# A nanobody interface on 145_t:CDS:1

The target was 145_t:CDS:1 from Ambispora leptoticha, or possibly one domain of that protein. The site combined strands with a neighboring stretch of loop and helix.

Target sequence: MSDDEDERVTTYSILGGCSLAPALAAGSIMSAPRIFSDMAVMKRRRPVSSAPRWRVYGNGLNLEGYCQNSSCEAYNQSRVIIPLGYRDFRFNIDSYLCKCPLCGSRVREETCGFCNAEYKYSGFQAINDDAKEVNSSWQDAPDGFYTTFDDGHNHFVKWFQLKIEVRRR

Starting nanobody (VHH): QVQLVESGGGLVQAGGSLRLSCAASGYTSGIIEMGWYRQAPGKERELVAGIVVDTGITYYADSVKGRFTISRDNAKNTVYLQMNSLKPEDTAVYYCAALRGGEYVTEYWGQGTQVTVSS

A model of the two together, with the target as the first chain:
């Protein structure tokens, strides 16, 4: 009997979430500009059945960041995943929603991923002493994959007014 | 509670200039950003310009860059939008917005001021 058909697998998990040099909040999480993925180059990854329990993602938008609570199982491991479903996310307003799924501590989100959704992003990226407006088109994040902008390569930029819009496919 | 009051809107010919003002009052400690948005009939509200209070960094929508300038009065929580080389496409209700930090970031909006640019 195949464990692939286990009803428990209604949760989707993904490996990875490690950076050589993670983006760190230099001071308050409310400070601007904020460092986050540039969302420029996407990769699609298949879920696995054996991943840490803080690496569970859902349909729609998922935020990722490192848990900084030294008492948490996820501390100093890989980024936790914070599933938010089908909702828009304004970095300045909604960052309080980013809490570690294990311990509830606030998490400084530094990247994101999508599943079974369409998404777009907009805002301003800091370039030297200037800021460039960015407006993506609607992008597709198919069911059966975790679409991310990860990782290991540290594709982070400073953002002002980052907004992520999400809708059902 | 923060109150935002815009002023300076009006009717102006294309190529002309206007200066919008936004005065913040009430519980203004902890304001971290202020900015201007606009909404034309039948369109979504869009960001025009913003300023980060503690660093003075400014940012502008591409459609207004080089024509509009946001600035802040260092004495008190007042921001200005100098709008030069106005075009009919700039016709909109302009709204001031402020973000106040804390445990949660709270967003405050003004009532809006109409800017109409005639050709």
């Amino acid at each position: 009997m195949s464990d692939d058909e286990d009803e428990r697998v209604t949760t989707y998990s993904i490996l990875g979430g490690c950076s050589l040099a993670p983006a760190l909040a230099a001071g308050s999480i409310m400070s601007a500009p904020r460092i986050f993925s540039d969302m420029a180059v996407m990769k699609r990854r298949r879920p696995v059945s054996s991943a840490p329990r803080w690496r569970v993602y859902g349909n729609g938008l998922n935020l990722e960041g490192y848990c900084q609570n030294s008492s948490c199982e996820a501390y100093n491991q890989s980024r936790v995943i914070i599933p938010l479903g089908y909702r828009d996310f304004r970095f300045n307003i909604d960052s309080y929603l980013c809490k570690c799924p294990l311990c509830g501590s606030r998490v400084r989100e530094e990247t994101c991923g999508f599943c079974n959704a369409e998404y777009k992003y907009s805002g301003f990226q800091a370039i030297n002493d200037d800021a460039k407006e960015v407006n993506s088109s609607w992008q597709d994040a198919p069911d059966g994959f975790y679409t991310t902008f990860d990782d290991g390569h540290n594709h982070f930029v400073k953002w002002f007014q980052l907004k992520i819009e999400v809708r059902r496919r | 509670q923060v109150q935002l009051v815009e002023s300076g809107g009006g009717l102006v010919q294309a190529g002309g200039s206007l200066r919008l003002s936004c005065a913040a009052s009430g519980y203004t400690s902890g304001i971290i950003e202020m900015g201007w948005y606009r909404q034309a009939p039948g369109k979504e509200r869009e960001l025009v310009a913003g300023i980060v209070v503690d660093t003075g960094i400014t940012y502008y929508a591409d459609s207004v860059k080089g024509r509009f300038t946001i600035s802040r009065d260092n004495a008190k929580n007042t921001v200005y939008l100098q709008m030069n080389s106005l075009k009919p496409e700039d016709t909109a209700v302009y709204y001031c917005a402020a973000l106040r930090g804390g445990e949660y970031v709270t967003e405050y909006w003004g009532q809006g001021t109409q800017v109409t640019v005639s050709s």

Numbering runs sequentially along each chain, with no antibody scheme. Every structure here was computed, and every verdict on binding comes from a predicted interface, not a measurement.

At the start, the nanobody's CDR2 and framework L47 covered the target's F124, F160 and Q161, while CDR3 lay along R90, N92, I93 and Y96. Each design was made from the parent sequence, the best so far, and compared with it. Swapped residues are always the binder's, and the residues they touch are the target's.

## CDR1, CDR3 and the surface around Q161

The first design was E33Q/D54E/G101E. E33 in CDR1 had hydrogen-bonded to Q161, while D54 in CDR2 and G101 in CDR3 had no steady contact. It came out ahead in the prediction and became the parent sequence. Q33 kept the bond and added one to the F160 backbone, while E54 and E101 only grazed S31 and M30. An amide can donate hydrogen bonds where a carboxylate cannot, which may have helped, though the three swaps were not separated.

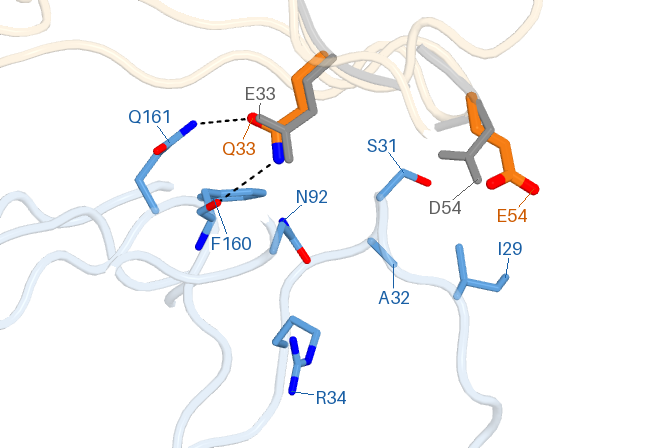
E33Q and D54E are shown near S31, F160 and Q161, with old side chains gray, new ones orange and target residues blue. These views use one predicted model apiece and draw its polar contacts as dashes; only those that persist from model to model count as bonds in the text.

L99D/E103P changed two CDR3 residues: L99, which now rested on I93, and E103, which had no steady partner. The prediction put it far behind, with no reliable pose. Lost hydrophobic contact or a backbone constrained by proline could have been responsible.

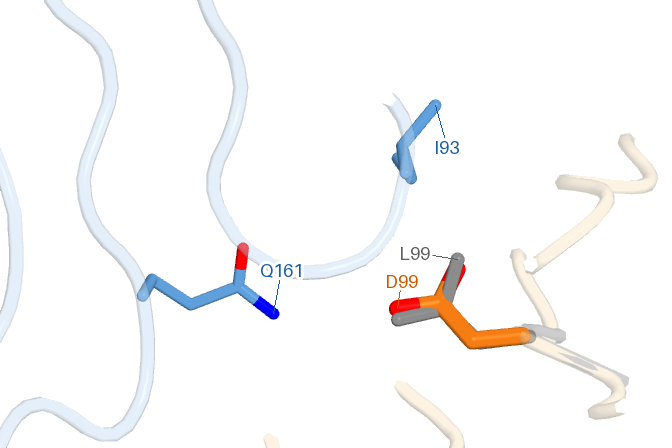
L99D is shown with the target's I93 and Q161.

L99D/E107Q paired the same leucine swap with one at E107, which had formed a salt bridge with R90 and leaned on I93. This design came out far ahead in the prediction and was carried forward as the parent sequence. D99 hydrogen-bonded to Q161, and Q107 hydrogen-bonded to R90 while staying on I93. Elsewhere, E101 gained a salt bridge with R34 and the E103 backbone bonded to R106, although framework K65 lost its bond to A131. Aspartate at 99 was evidently acceptable, so the preceding loss probably reflected the proline, or an acid at 99 while 107 was still acidic.

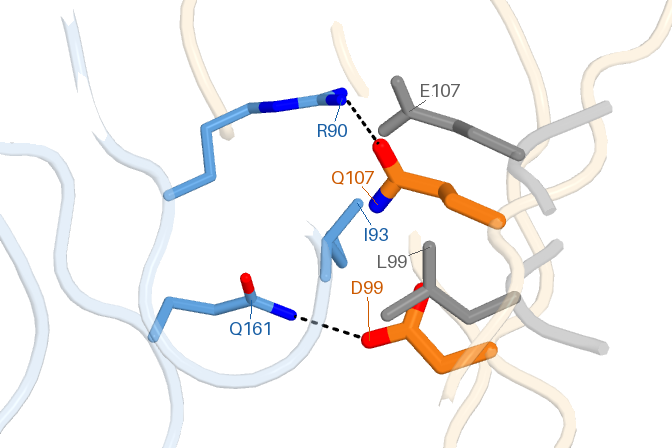
E107Q and L99D appear beside R90, I93 and Q161.

## CDR2 and CDR3, from F160 to Y96

Y59I/Y104R replaced two tyrosines. Y59 in CDR2 had spanned F124, A131, F160 and Q161, and Y104 in CDR3 had lain against Y96 and R106. The pair fell far behind in the prediction and could not be placed with confidence. Isoleucine probably could not cover the ring's broad footprint, and arginine may have been repelled by R106.

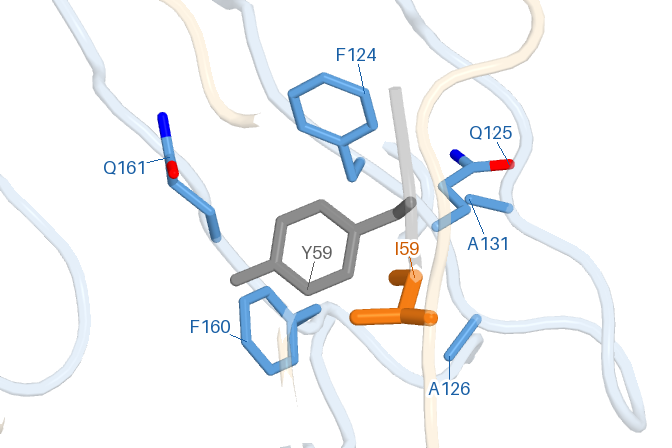
Y59I is drawn among F124, A131, F160 and Q161.

In Q33I/V52I/V105Y, the old residues were Q33, bonded to the F160 backbone, V52 of CDR2, resting on F160, and V105 of CDR3, lying against N92 and I93. Its predicted standing was far behind the parent's, and its pose was uncertain. Isoleucine cannot make the glutamine's hydrogen bond, and larger side chains may have crowded both valine sites.

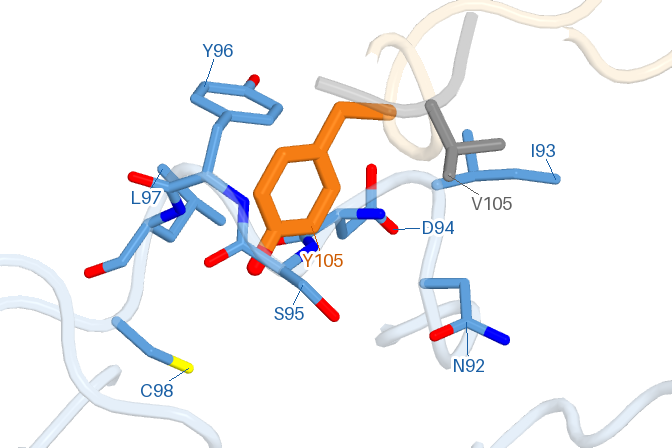
V105Y is overlaid on the parent's pose near N92, I93 and Y96.

I57L/Q107R altered I57 in CDR2, which touched F160, and Q107, the partner of R90 and I93. It came out far behind in the prediction. L57 still met F160, but the binder shifted, and R107, though still on I93, bonded to Q161 instead of R90. The E101–R34 bridge and the V105–I93 contact disappeared. Repulsion between the new arginine and R90 is a plausible cause.

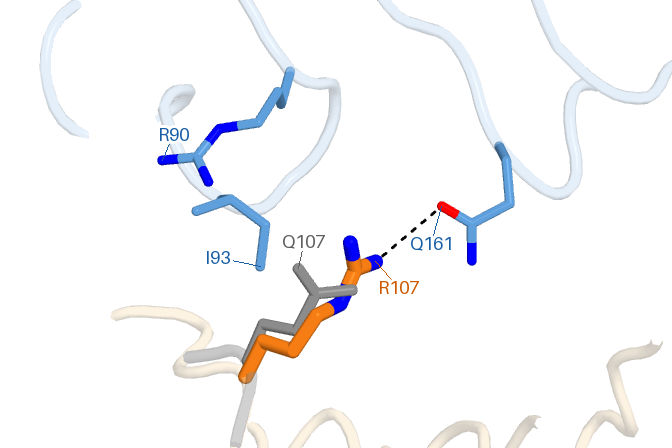
Q107R is shown with R90, I93 and Q161.

## CDR3 along R34, N92 and I93

E101G/V105R/Q107L took out the acid paired with R34, the valine on N92 and I93, and the amide bonded to R90. The prediction left it far behind. G101 merely brushed I29, L107 kept only the I93 contact, and R105 lay against N92 and the like-charged R34. Trading an attraction to R34 for a repulsion probably hurt, and new CDR1 contacts with M30 and A32 did not compensate.

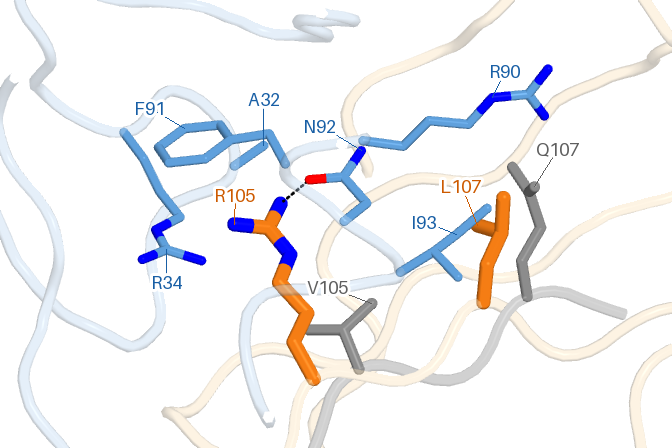
V105R and Q107L are drawn near R34, R90, N92 and I93.

D99Y/V105Q/Q107L changed D99, the hydrogen-bond partner of Q161, along with the two residues resting on I93. This design also landed far behind in the prediction, without a dependable pose. A bulky ring at 99, a polar group at 105 and the loss of the amide facing R90 could each have contributed.

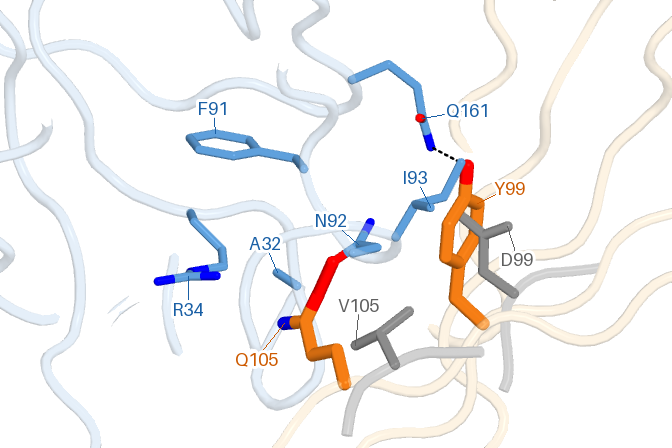
V105Q and D99Y appear with N92, I93 and Q161.

D99Y/Y104E/Q107V replaced the partners of Q161 and R90 and the tyrosine lying on Y96 and R106. In the prediction it trailed far behind. Y99 settled on N92, E104 touched only Y96, and V107 met N92 and I93. Both hydrogen bonds were gone, as were the E101–R34 bridge and the V105–I93 contact, suggesting that nonpolar packing was a poor substitute for this polar network.

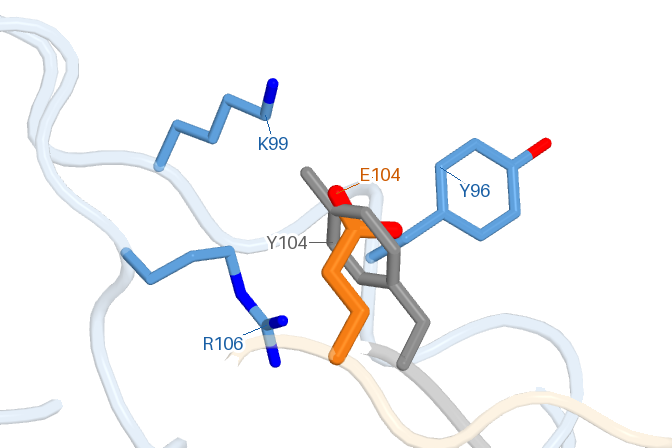
Y104E is shown beside Y96, K99 and R106.

E101D/V105I shortened the acid that bridged to R34 and enlarged the valine on N92 and I93. It came out behind in the prediction. D101 lay on M30 with no salt bridge, and I105 touched N92 alone, although K65 regained its bond to the A131 backbone. Aspartate was probably too short to reach R34, and isoleucine may have fitted less well than valine.

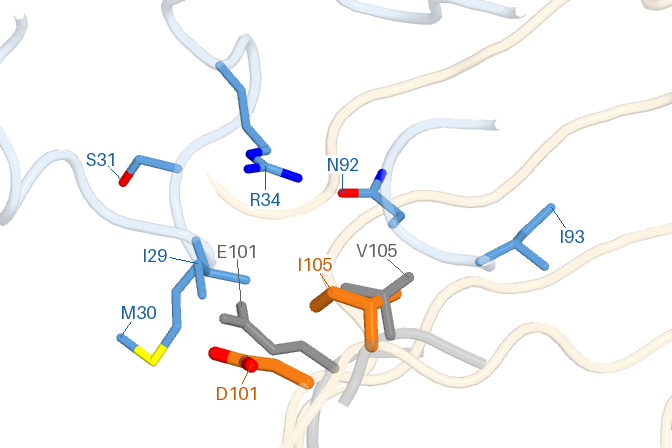
V105I and E101D are drawn near M30, R34, N92 and I93.

## The polar contacts at F160 and Q161

Q33E/D99L restored two starting residues, replacing the partners of the F160 backbone and Q161. The prediction placed it far behind and gave no trustworthy pose. Neither restored side chain can make the bond its predecessor made, which suggests that at least one of those bonds mattered.

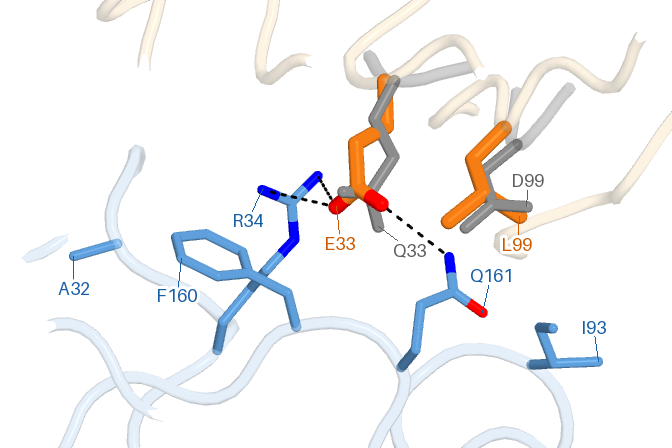
Q33E and D99L are shown with I93, F160 and Q161.

V52T/D99N/V105I made modest changes to V52 on F160, D99 at Q161, and V105 on N92 and I93. It finished far behind in the prediction, with its pose unresolved. Asparagine can still hydrogen-bond, so aspartate's charge may have mattered, but a hydroxyl against F160 or the extra bulk at 105 could equally explain the loss.

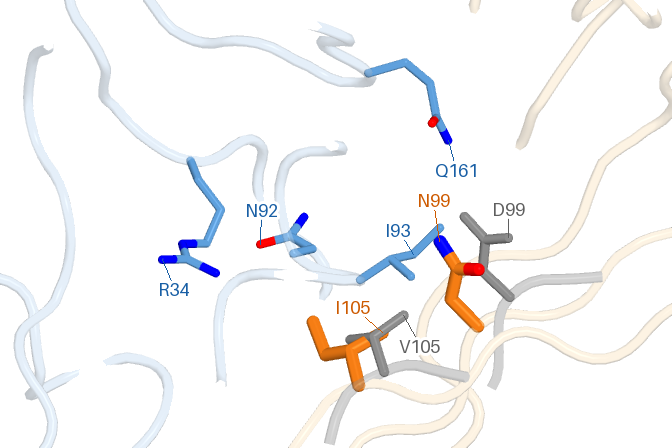
V105I and D99N appear near N92, I93 and Q161.

I32V/T58I/D99K changed I32 in CDR1, which rested on S31, T58 in CDR2, which just grazed A131, and the aspartate bonded to Q161. This one came out far behind in the prediction, and no convincing pose emerged. The charge reversal at 99 is the likeliest suspect, since it added a long, positive side chain to a loop facing several arginines.

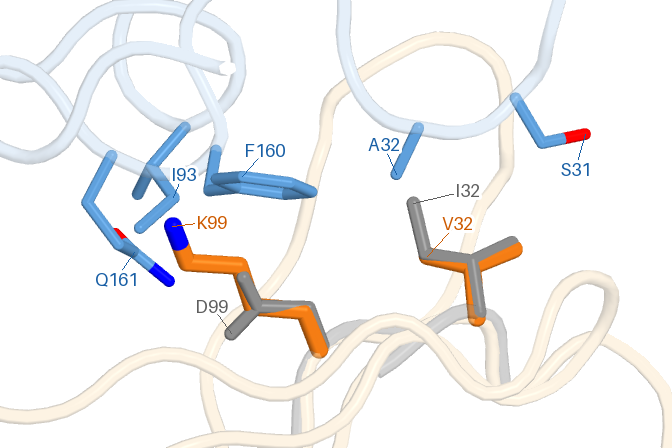
D99K and I32V are overlaid on the parent's pose near S31, I93 and Q161.

## The S31 loop, Y96 and the F160 patch

I32F/Y104D put a ring in place of the isoleucine on S31, and an acid in place of the tyrosine on Y96 and R106. It came out about level in the prediction, and the parent sequence was retained. F32 touched both S31 and A32. D104 stayed on Y96 and formed a salt bridge with R106, while the E103 backbone bond to that arginine was lost. The gains and losses may have cancelled.

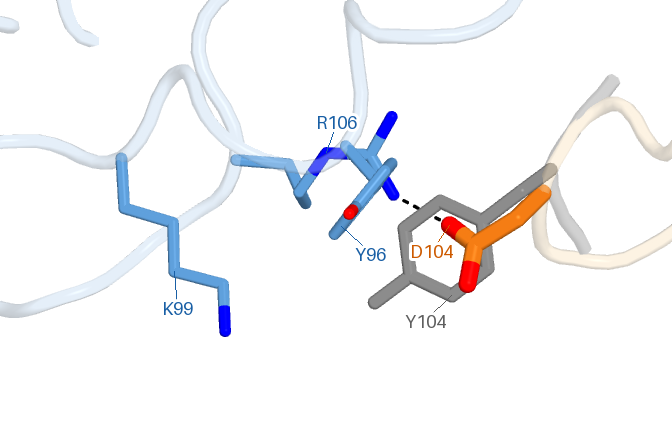
Y104D is drawn with Y96, K99 and R106.

V52A/Y59D/Y104T shrank the valine on F160, the tyrosine across F124, A131, F160 and Q161, and the tyrosine on Y96 and R106. It dropped far behind in the prediction and had no well-defined pose. The CDR2 swaps probably stripped nonpolar cover from the target's phenylalanines and put a charge beside them.

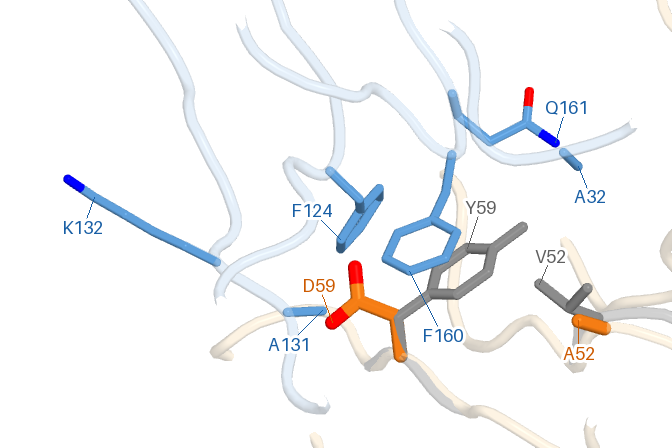
Y59D and V52A are overlaid on the parent's pose near F124, A131 and F160.

Q33V/V52L/D99Y replaced the two residues hydrogen-bonded to F160 and Q161 and lengthened the valine on F160. The predicted result was far behind the parent, again without a secure pose. Losing the polar pairings while adding bulk likely spoiled the fit.

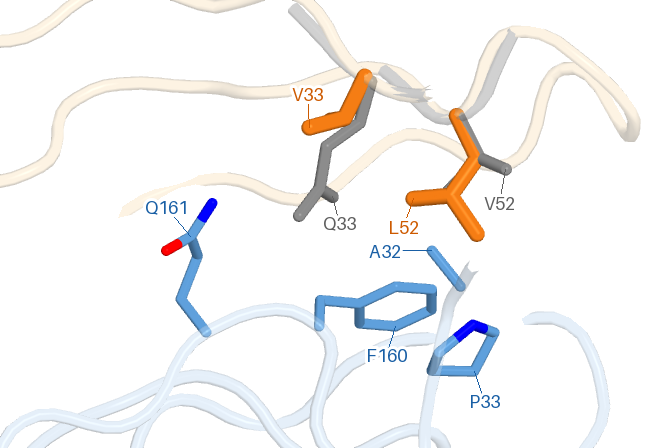
V52L and Q33V are overlaid on the parent's pose near A32, F160 and Q161.

Q33E/E101G returned the partners of the F160 backbone and R34 to their starting identities. It came out far behind in the prediction. The binder shifted, E33 bonded to Q161 in place of F160, and G101 made no steady contact. Since D99 and Q107 were still present, their apparent benefit probably depended on Q33, E101 or both.

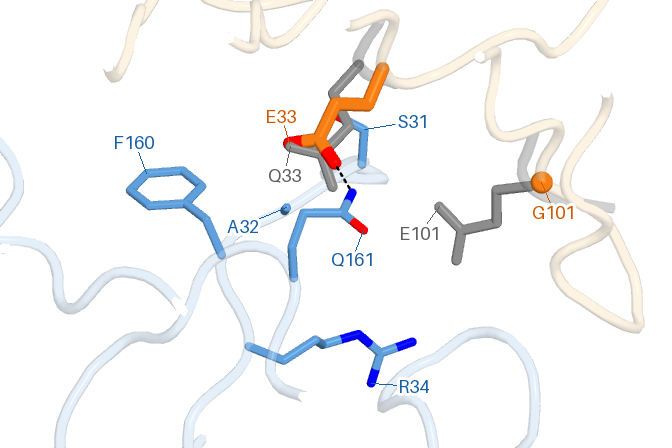
Q33E and E101G are shown with R34, F160 and Q161.

## What this target wants from a binder

The best design was the third, carrying E33Q/D54E/L99D/G101E/E107Q. It came out far ahead of the start in the prediction, with a confidently modelled interface.

Final nanobody: QVQLVESGGGLVQAGGSLRLSCAASGYTSGIIQMGWYRQAPGKERELVAGIVVETGITYYADSVKGRFTISRDNAKNTVYLQMNSLKPEDTAVYYCAADREGEYVTQYWGQGTQVTVSS

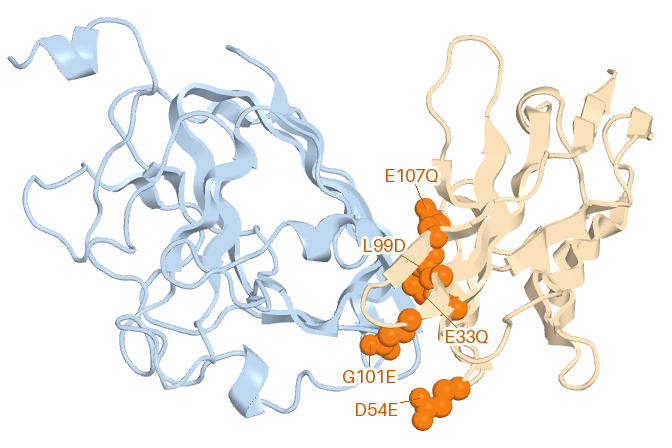
The whole complex is shown with the target pale blue, the binder pale orange and side chains that differ from the start as orange spheres.

No swap was tested alone, so the preferences at single positions are inferences. The predictions favored nonpolar cover over the target's F124 and F160, supplied by the binder's L47, V52, I57 and the broad ring of Y59, and a compact valine at 105 against N92 and I93.

Around that packing, they favored specific polar partners: glutamine at 33 for the F160 backbone, aspartate at 99 for Q161, glutamate at 101 to reach R34, and glutamine at 107 for R90. Positions 32 and 104 looked more flexible, since phenylalanine and aspartate were tolerated there together, and E54 had no clear role.

The predictions disfavored designs with positive residues in CDR3, which faced R34, R90 and R106, or with proline at 103. They also went against designs that replaced V52, Y59 or V105, shortened E101, or exchanged the polar partners for hydrophobic side chains.